# Shaping a Minibinder Against GroES

The target is GroES, the bacterial co-chaperonin that caps the GroEL protein-folding chamber. The site on it is a stretch of strands and loops where nonpolar side chains lie among charged residues and accessible backbone groups.

Target sequence: MFQKLRPLGNHVWVELIEKNERTQGGIFIPDSAKEKTQTATVLAVGPGKLSANSILIPMQVQVGDVVFFGKFSGVPAGDKFMILKEEDILGIVER

The binder is a helical minibinder of 82 residues, and it begins as: SNPSDKYSQAEKEEMYDKFEEEFIEFMGMQGVEDTVEAKEAALDEFVRLRAKHFRISLGDNAIPYIAVLNEWRERMAKKINQ

Computed backbone of the complex, before any changes:
């Protein structure tokens, strides 16, 4: 398990949130969404992806965001950790 | 009955494809050697981690997904040994 990871490209390092765990700020995710998605806290973000024209596409997520992503997205990187691509993220939980 | 029966065969096949994509990426990240023994060890670790992640995210609702994951594990193990 990496103690600290610096993602490259548009990769995102996340820590999974347990089904009944409250986020910081006390927000719960609806049960129906929990049946179809995974949620996690963003721990680190890459600099972004280069377009075909070599223009940097900046990241839309930042460290500390709580994100939703699909059940079949991401690569395991430890017991509670995954690596995602930004396009795997369906949304950001707003405060 | 088998908890994976919640899903149609078409849905299961789609899940199997996604697990295989994730597993190939996982093996690349871990630097897994191209031997049967190394791939089997990686498969066991991948399945352990993904099942844990499903339980963390979904609690009891993880049961059908873990059932499909275990079905895929058996299919992938046969593939590795061929």
């Amino acid at each position: 398990m990496f103690q600290k990871l610096r993602p490259l490209g548009n990769h995102v390092w996340v820590e999974l949130i347990e089904k009944n765990e409250r986020t910081q700020g006390g927000i719960f995710i609806p049960d129906s969404a929990k049946e179809k998605t995974q949620t996690a806290t963003v721990l680190a973000v890459g600099p972004g992806k280069l377009s075909a024209n070599s223009i940097l596409i900046p990241m839309q997520v930042q460290v500390g965001d709580v994100v939703f992503f699909g059940k079949f997205s991401g690569v395991p990187a430890g017991d509670k950790f995954m690596i995602l691509k930004e396009e795997d993220i369906l949304g950001i939980v707003e405060r | 009955s088998n908890p994976s029966d919640k899903y149609s065969q078409a849905e299961k096949e789609e899940m199997y494809d996604k697990f295989e994509e994730e597993f190939i990426e996982f093996m690349g990240m871990q630097g897994v050697e191209d031997t049967v023994e190394a791939k089997e060890a990686a498969l066991d670790e991948f399945v352990r981690l993904r099942a844990k992640h499903f339980r963390i995210s979904l609690g009891d609702n993880a049961i059908p997904y873990i059932a499909v994951l275990n079905e895929w594990r058996e299919r992938m193990a046969k593939k590795i040994n061929q």

Each round tests one edit against the parent sequence, meaning the best design so far. Every structure, gain, loss and tie here is estimated by computation rather than measured.

## Helix 2 and the target's Pro76 to Asp79 segment

Round 1. What happens when the binder's helix 2 takes the edit Leu49 to Asn?

Result: Predicted affinity falls sharply, and Leu49 stays. Leucine rests against the target's Pro76, Gly78 and Asp79, whereas the asparagine variant cannot be placed reliably on GroES. The two side chains are similar in size, so the likely cost is putting a polar amide where a nonpolar surface fits.

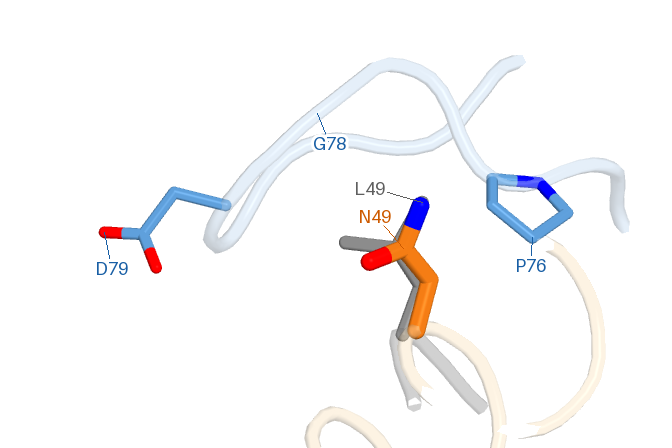
Binder Leu49 to Asn, with the old side chain in gray, the new one in orange and target Pro76, Gly78 and Asp79 in blue. These views use one predicted model apiece and draw its polar contacts as dashes; the discussion ignores those that don't recur across predictions.

Round 2. How does a ring fare at the same position, with Leu49 to His?

Result: This variant ranks lower than the parent sequence and is set aside. No dependable binding arrangement emerges to replace leucine's packing on target Pro76, Gly78 and Asp79. Histidine is flat and fairly polar, and probably imitates a branched hydrocarbon poorly.

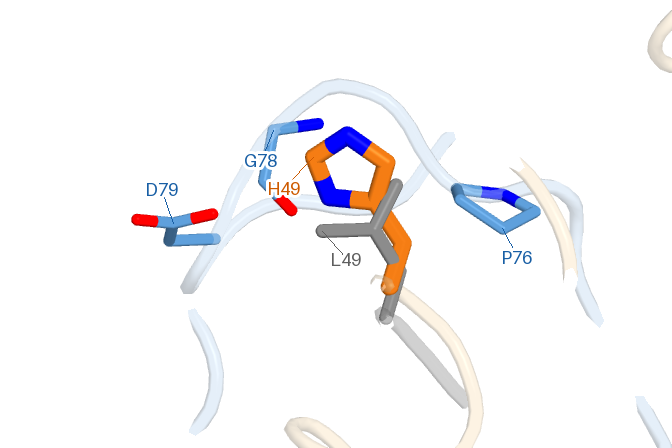
Binder Leu49 to His, beside target Pro76, Gly78 and Asp79.

## Helices 1 and 2 along the target's Lys71 to Asp79 stretch

Round 3. On the binder's helix 1, what does removing a charge do, with Lys18 to Met?

Result: The ranking is essentially unchanged, so Lys18 remains. Both side chains lie against target Phe72, suggesting that lysine's hydrocarbon stem already supplies what methionine offers. Elsewhere, binder Tyr65 trades a hydrogen bond to the backbone of target Glu35 for one to target Lys71.

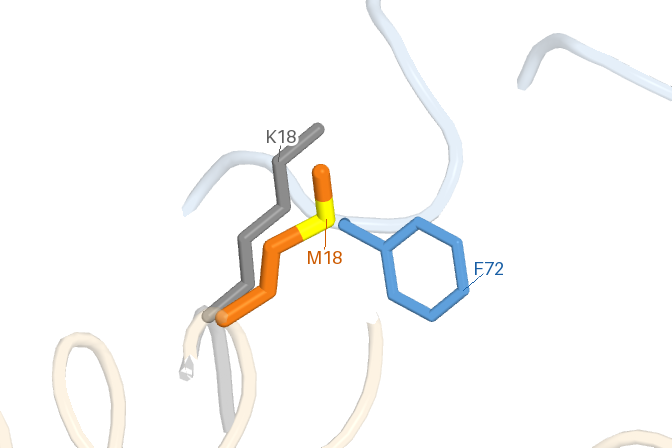
Binder Lys18 to Met, next to target Phe72.

Round 4. Back on the binder's helix 2, what follows from Arg50 to His?

Result: Predicted affinity falls, and the parent sequence keeps its arginine. Arg50 hydrogen-bonds to the backbone of target Lys71 and leans on target Pro76, while the histidine variant has no trustworthy docked position. Histidine is shorter and mostly uncharged, so it may be unable to carry a hydrogen-bond donor as far as the target's backbone.

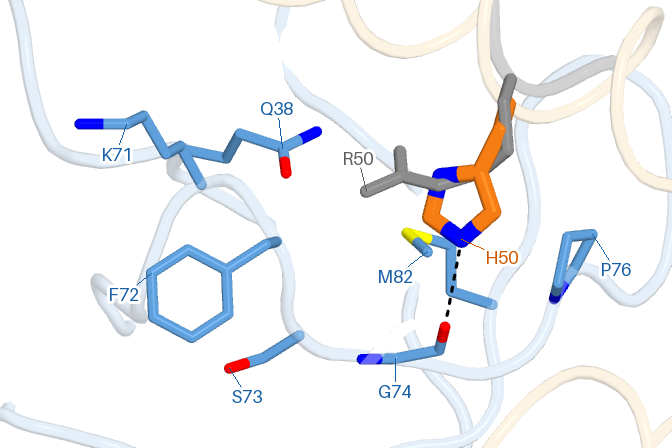
Binder Arg50 to His, among target residues including Gln38, Lys71, Ser73 and Pro76.

Round 5. One turn earlier on that helix, what is the effect of Phe46 to Trp?

Result: The design ranks lower, and Phe46 is retained. Its ring sits against target Pro76, a common pairing of an aromatic face with proline. With tryptophan, the binder's placement becomes uncertain. Since both residues are aromatic, the larger size or different shape of the indole is a plausible cause.

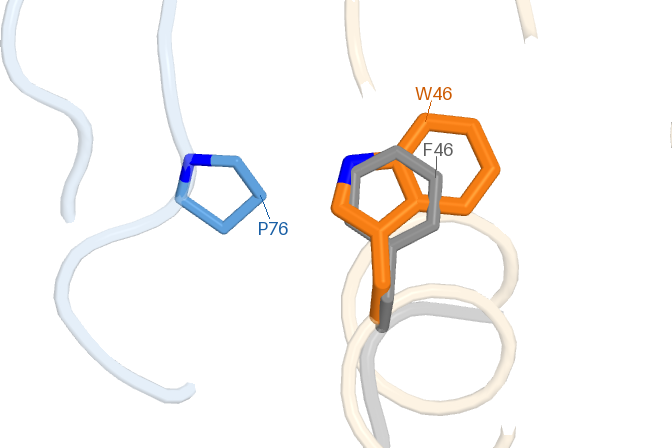
Binder Phe46 to Trp, next to target Pro76.

Round 6. What about a large aromatic side chain at binder position 49, with Leu49 to Trp?

Result: There is a steep fall in predicted affinity, and leucine stays again. Its fit against target Pro76, Gly78 and Asp79 gives way to a complex too uncertain to interpret. Taken with asparagine and histidine, this suggests that the position needs both nonpolar character and a modest size.

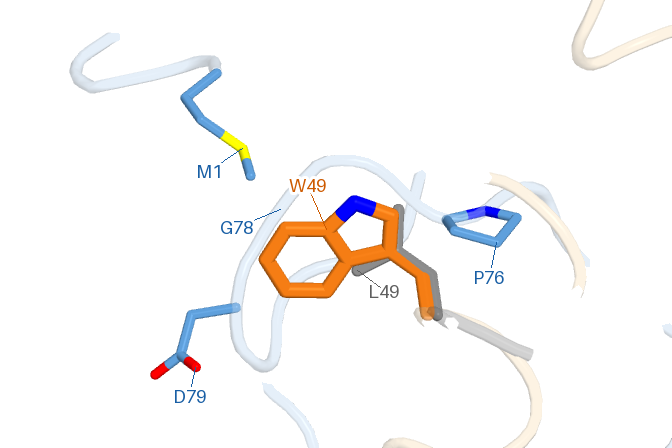
Binder Leu49 to Trp, with target Met1, Pro76, Gly78 and Asp79.

Round 7. On the binder's helix 1, how does Glu25 to Ile compare?

Result: It ranks lower and is not carried forward. Glutamate touches target Val75, which might seem a natural partner for isoleucine, yet the variant finds no convincing position on the target. Target Lys85 is also nearby, so losing the negative charge may cost more than the extra hydrocarbon returns.

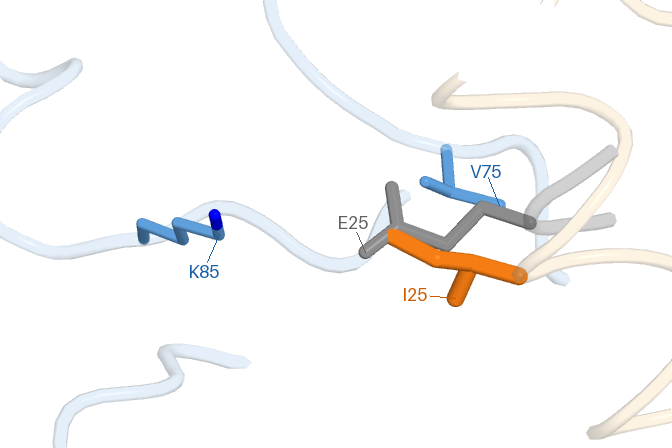
Binder Glu25 to Ile, near target Val75 and Lys85.

## Around the target's Lys71 and Phe72

Round 8. Farther along the binder's helix 2, what comes of Leu58 to Phe?

Result: Predicted affinity rises, and Phe58 enters the parent sequence. Leucine meets only target Lys71, while phenylalanine keeps that contact and also reaches target Glu35, Thr37 and Gln38. The broad ring probably helps by covering the carbon-rich parts of these polar residues. Meanwhile, binder Tyr65 gains a hydrogen bond to target Lys71 and loses its packing against Phe72.

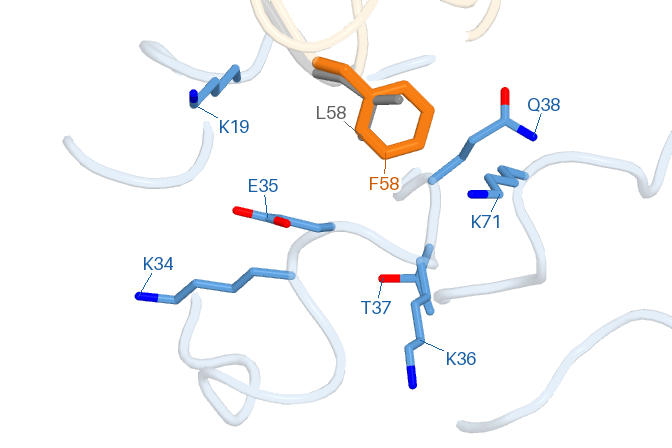
Binder Leu58 to Phe, with target residues including Glu35, Thr37, Gln38 and Lys71.

Round 9. What if an acid on the binder's helix 1 becomes an amide, with Glu22 to Gln?

Result: The variant ranks higher and becomes the parent sequence. Glutamate only grazes the target from Phe72 through Val75, but glutamine forms a hydrogen bond to the backbone of Phe72. An amide can donate a hydrogen bond to a backbone carbonyl, which a carboxylate cannot, and that likely explains the gain. It comes even though binder Phe54 loses contact with target Lys71.

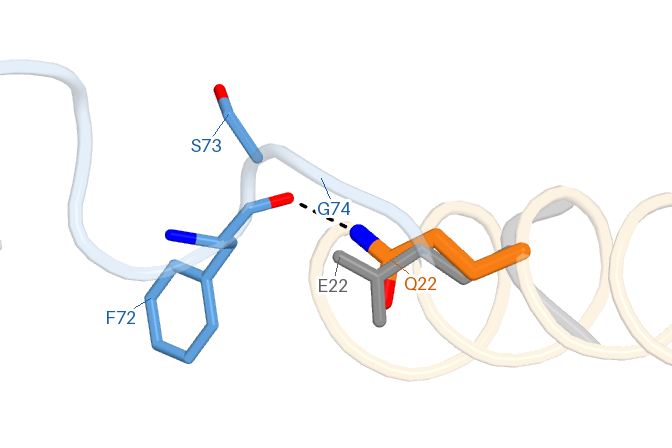
Binder Glu22 to Gln, beside target Phe72, Ser73 and Gly74.

Round 10. Two turns earlier on the same helix, where does Met15 to Ile leave the design?

Result: It ranks higher, so Ile15 joins Gln22 and Phe58. Old and new side chains both press on target Phe72, and the contact changes lie elsewhere. Binder Tyr7 now meets Phe72, binder Gln22 settles against target Gly74 and Val75, and binder Phe26 leaves Val75. The less flexible isoleucine may seat this region more snugly, although its own contact does not explain the gain.

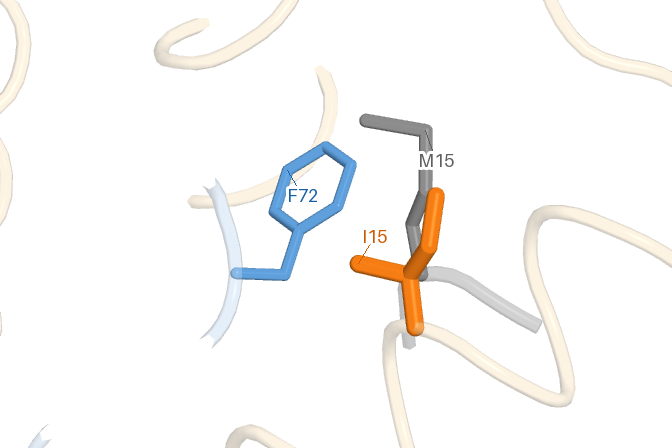
Binder Met15 to Ile, next to target Phe72.

Round 11. What happens when the ring at binder position 58 gives way to a small acid, with Phe58 to Asp?

Result: Predicted affinity holds about level, and Phe58 stays. The ring's packing across target Glu35 through Gln38 and Lys71 is replaced by a salt bridge to Lys71. Binder Lys6 also pairs with target Glu35, binder Phe54 returns to Lys71, and binder Ser57 hydrogen-bonds to Gln38. Against this, binder Arg50 and Tyr65 lose hydrogen bonds to Gln38 and Lys71, respectively. Broad packing and charge pairing appear to be comparable ways of engaging this patch.

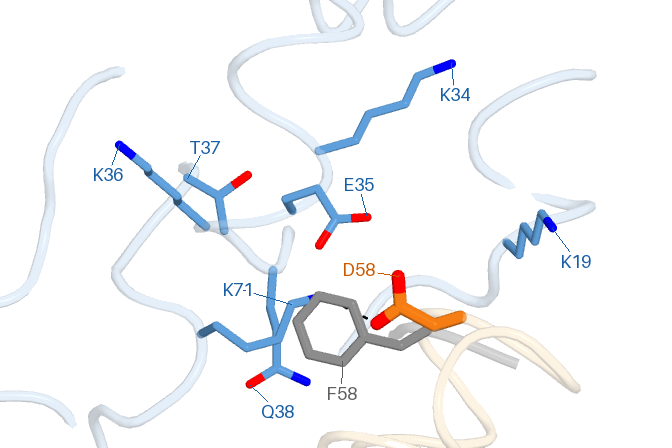
Binder Phe58 to Asp, with target Lys19, Lys34 through Gln38, and Lys71.

## The target's strands and their flanking loops

Round 12. On the binder's helix 2, how does Arg50 to Lys turn out?

Result: The two rank about equally, and arginine is kept. In the current parent sequence, Arg50 hydrogen-bonds to target Gln38 and the backbone of Lys71 and Ser73, and touches Met82. Lysine instead bonds to the backbone of target Gly74 and lies against Pro76.

Binder Tyr7 and Ser57 gain hydrogen bonds to target Lys71 and Gln38, while binder Glu25 loses its salt bridge to target Lys85 and binder Leu49 slips off target Asp79. Considered alongside histidine, this suggests that a long, positively charged donor matters more than its exact partners.

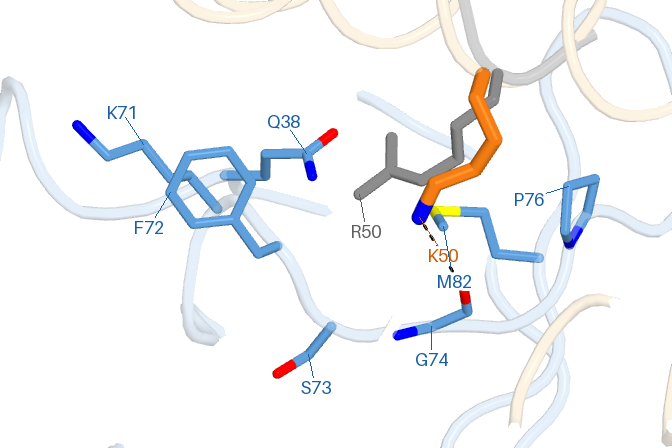
Binder Arg50 to Lys, among target residues including Gln38, Lys71, Gly74, Pro76 and Met82.

Round 13. Nearby on that helix, what does Arg48 to Tyr do?

Result: Little changes in predicted affinity, and the edit is not adopted. Arginine forms a salt bridge with target Asp79, which tyrosine merely brushes, and binder Leu49 loses its contact with the same residue. The bridge may be dispensable because binder Lys52 also pairs with Asp79.

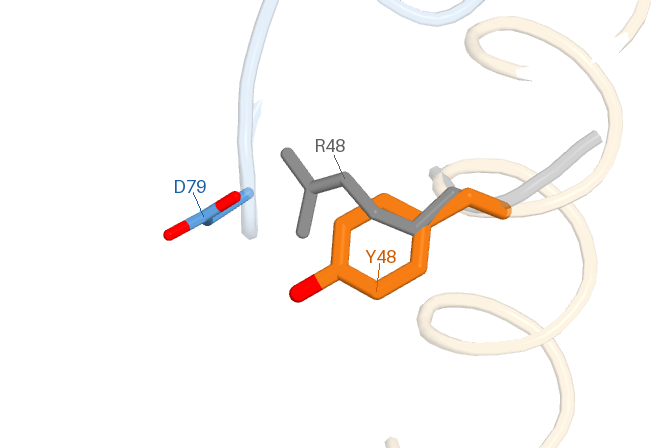
Binder Arg48 to Tyr, near target Asp79.

Round 14. On the binder's helix 1, what is the outcome of Met29 to Tyr?

Result: The design ranks about level with the parent sequence, which keeps Met29. Tyrosine preserves methionine's contact with target Val75 and adds a hydrogen bond to the backbone of Pro76. The new bond may only repay the cost of taking those polar groups away from water.

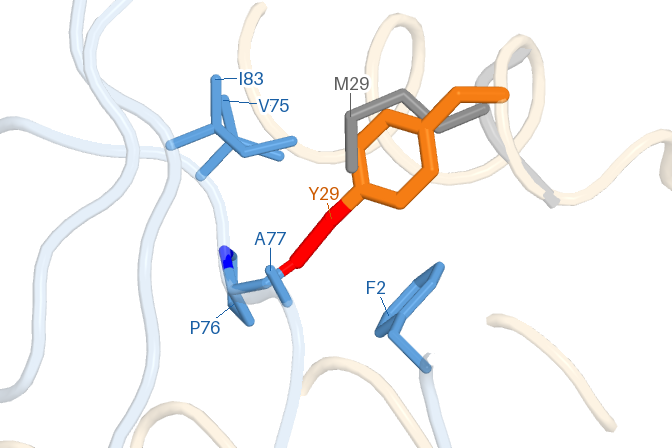
Binder Met29 to Tyr, with target Phe2, Val75, Pro76, Ala77 and Ile83.

Round 15. How does the binder's helix 2 respond to His53 to Asn?

Result: Predicted affinity is roughly steady, and His53 remains. Both residues hydrogen-bond to the backbone of target Gly78 and Asp79 and nestle against Leu16 and Met82, which probably accounts for the tie. Asparagine gives up the contact with target Pro76. Elsewhere, binder Tyr7 bonds to target Lys71 and binder Phe26 regains target Val75, while binder Leu49 and Arg50 lose their links to target Asp79 and Gln38.

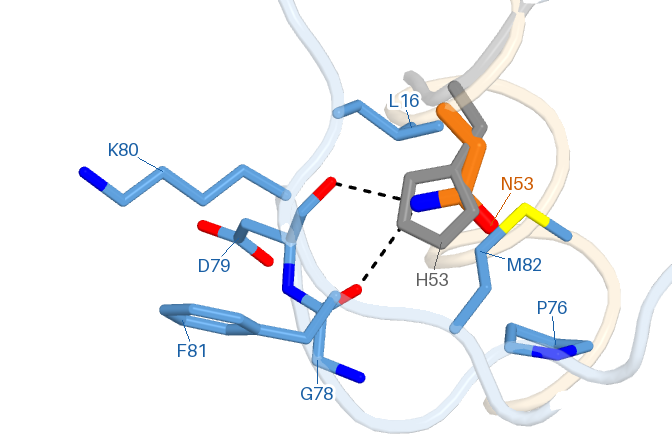
Binder His53 to Asn, with target Leu16, Pro76, and Gly78 through Met82.

Round 16. A turn farther along, what follows from Ile56 to Met?

Result: The ranking hardly moves, so Ile56 stays. Either residue rests against target Glu18 and Lys80 and shares a main-chain hydrogen bond with target Lys19. That bond uses no side-chain atoms, which may be why these two nonpolar residues serve equally well.

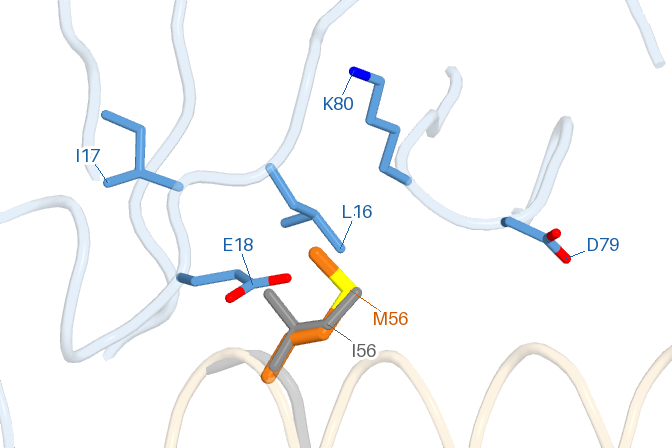
Binder Ile56 to Met, with target Leu16, Ile17, Glu18, Asp79 and Lys80.

## The interface as a whole

The best design is the parent sequence from round 10, carrying Met15 to Ile, Glu22 to Gln and Leu58 to Phe. It ranks far higher than the starting design, and its interface is predicted with confidence.

Final sequence: SNPSDKYSQAEKEEIYDKFEEQFIEFMGMQGVEDTVEAKEAALDEFVRLRAKHFRISFGDNAIPYIAVLNEWRERMAKKINQ

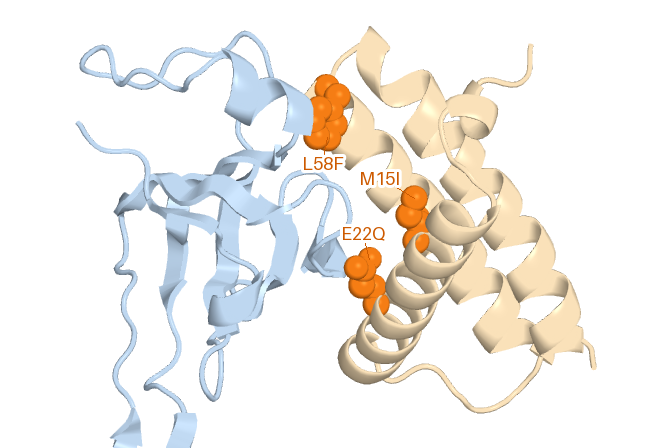
The final complex, with GroES in pale blue, the binder in pale orange and the side chains that differ from the start as orange spheres.

What does GroES want from a binder? Around target Pro76, the predictions favor closely fitted nonpolar side chains, with Phe at binder position 46 and especially Leu at 49. Around target Phe72, they favor Ile at binder position 15 and a neutral hydrogen-bond donor, Gln, at 22. Binder position 50 suits a long basic residue, Arg or Lys, and position 58 suits either a Phe that covers the neighboring surface or an Asp that pairs with target Lys71.

Binder positions 18, 29, 48, 53 and 56 each tolerate the one alternative tried, although the edits at 53 and 56 preserve their hydrogen bonds to the target's backbone and so do not show those bonds to be expendable. The predictions argue against polar or bulky replacements for Leu49, tryptophan at 46, histidine at 50, and trading Glu25 for isoleucine.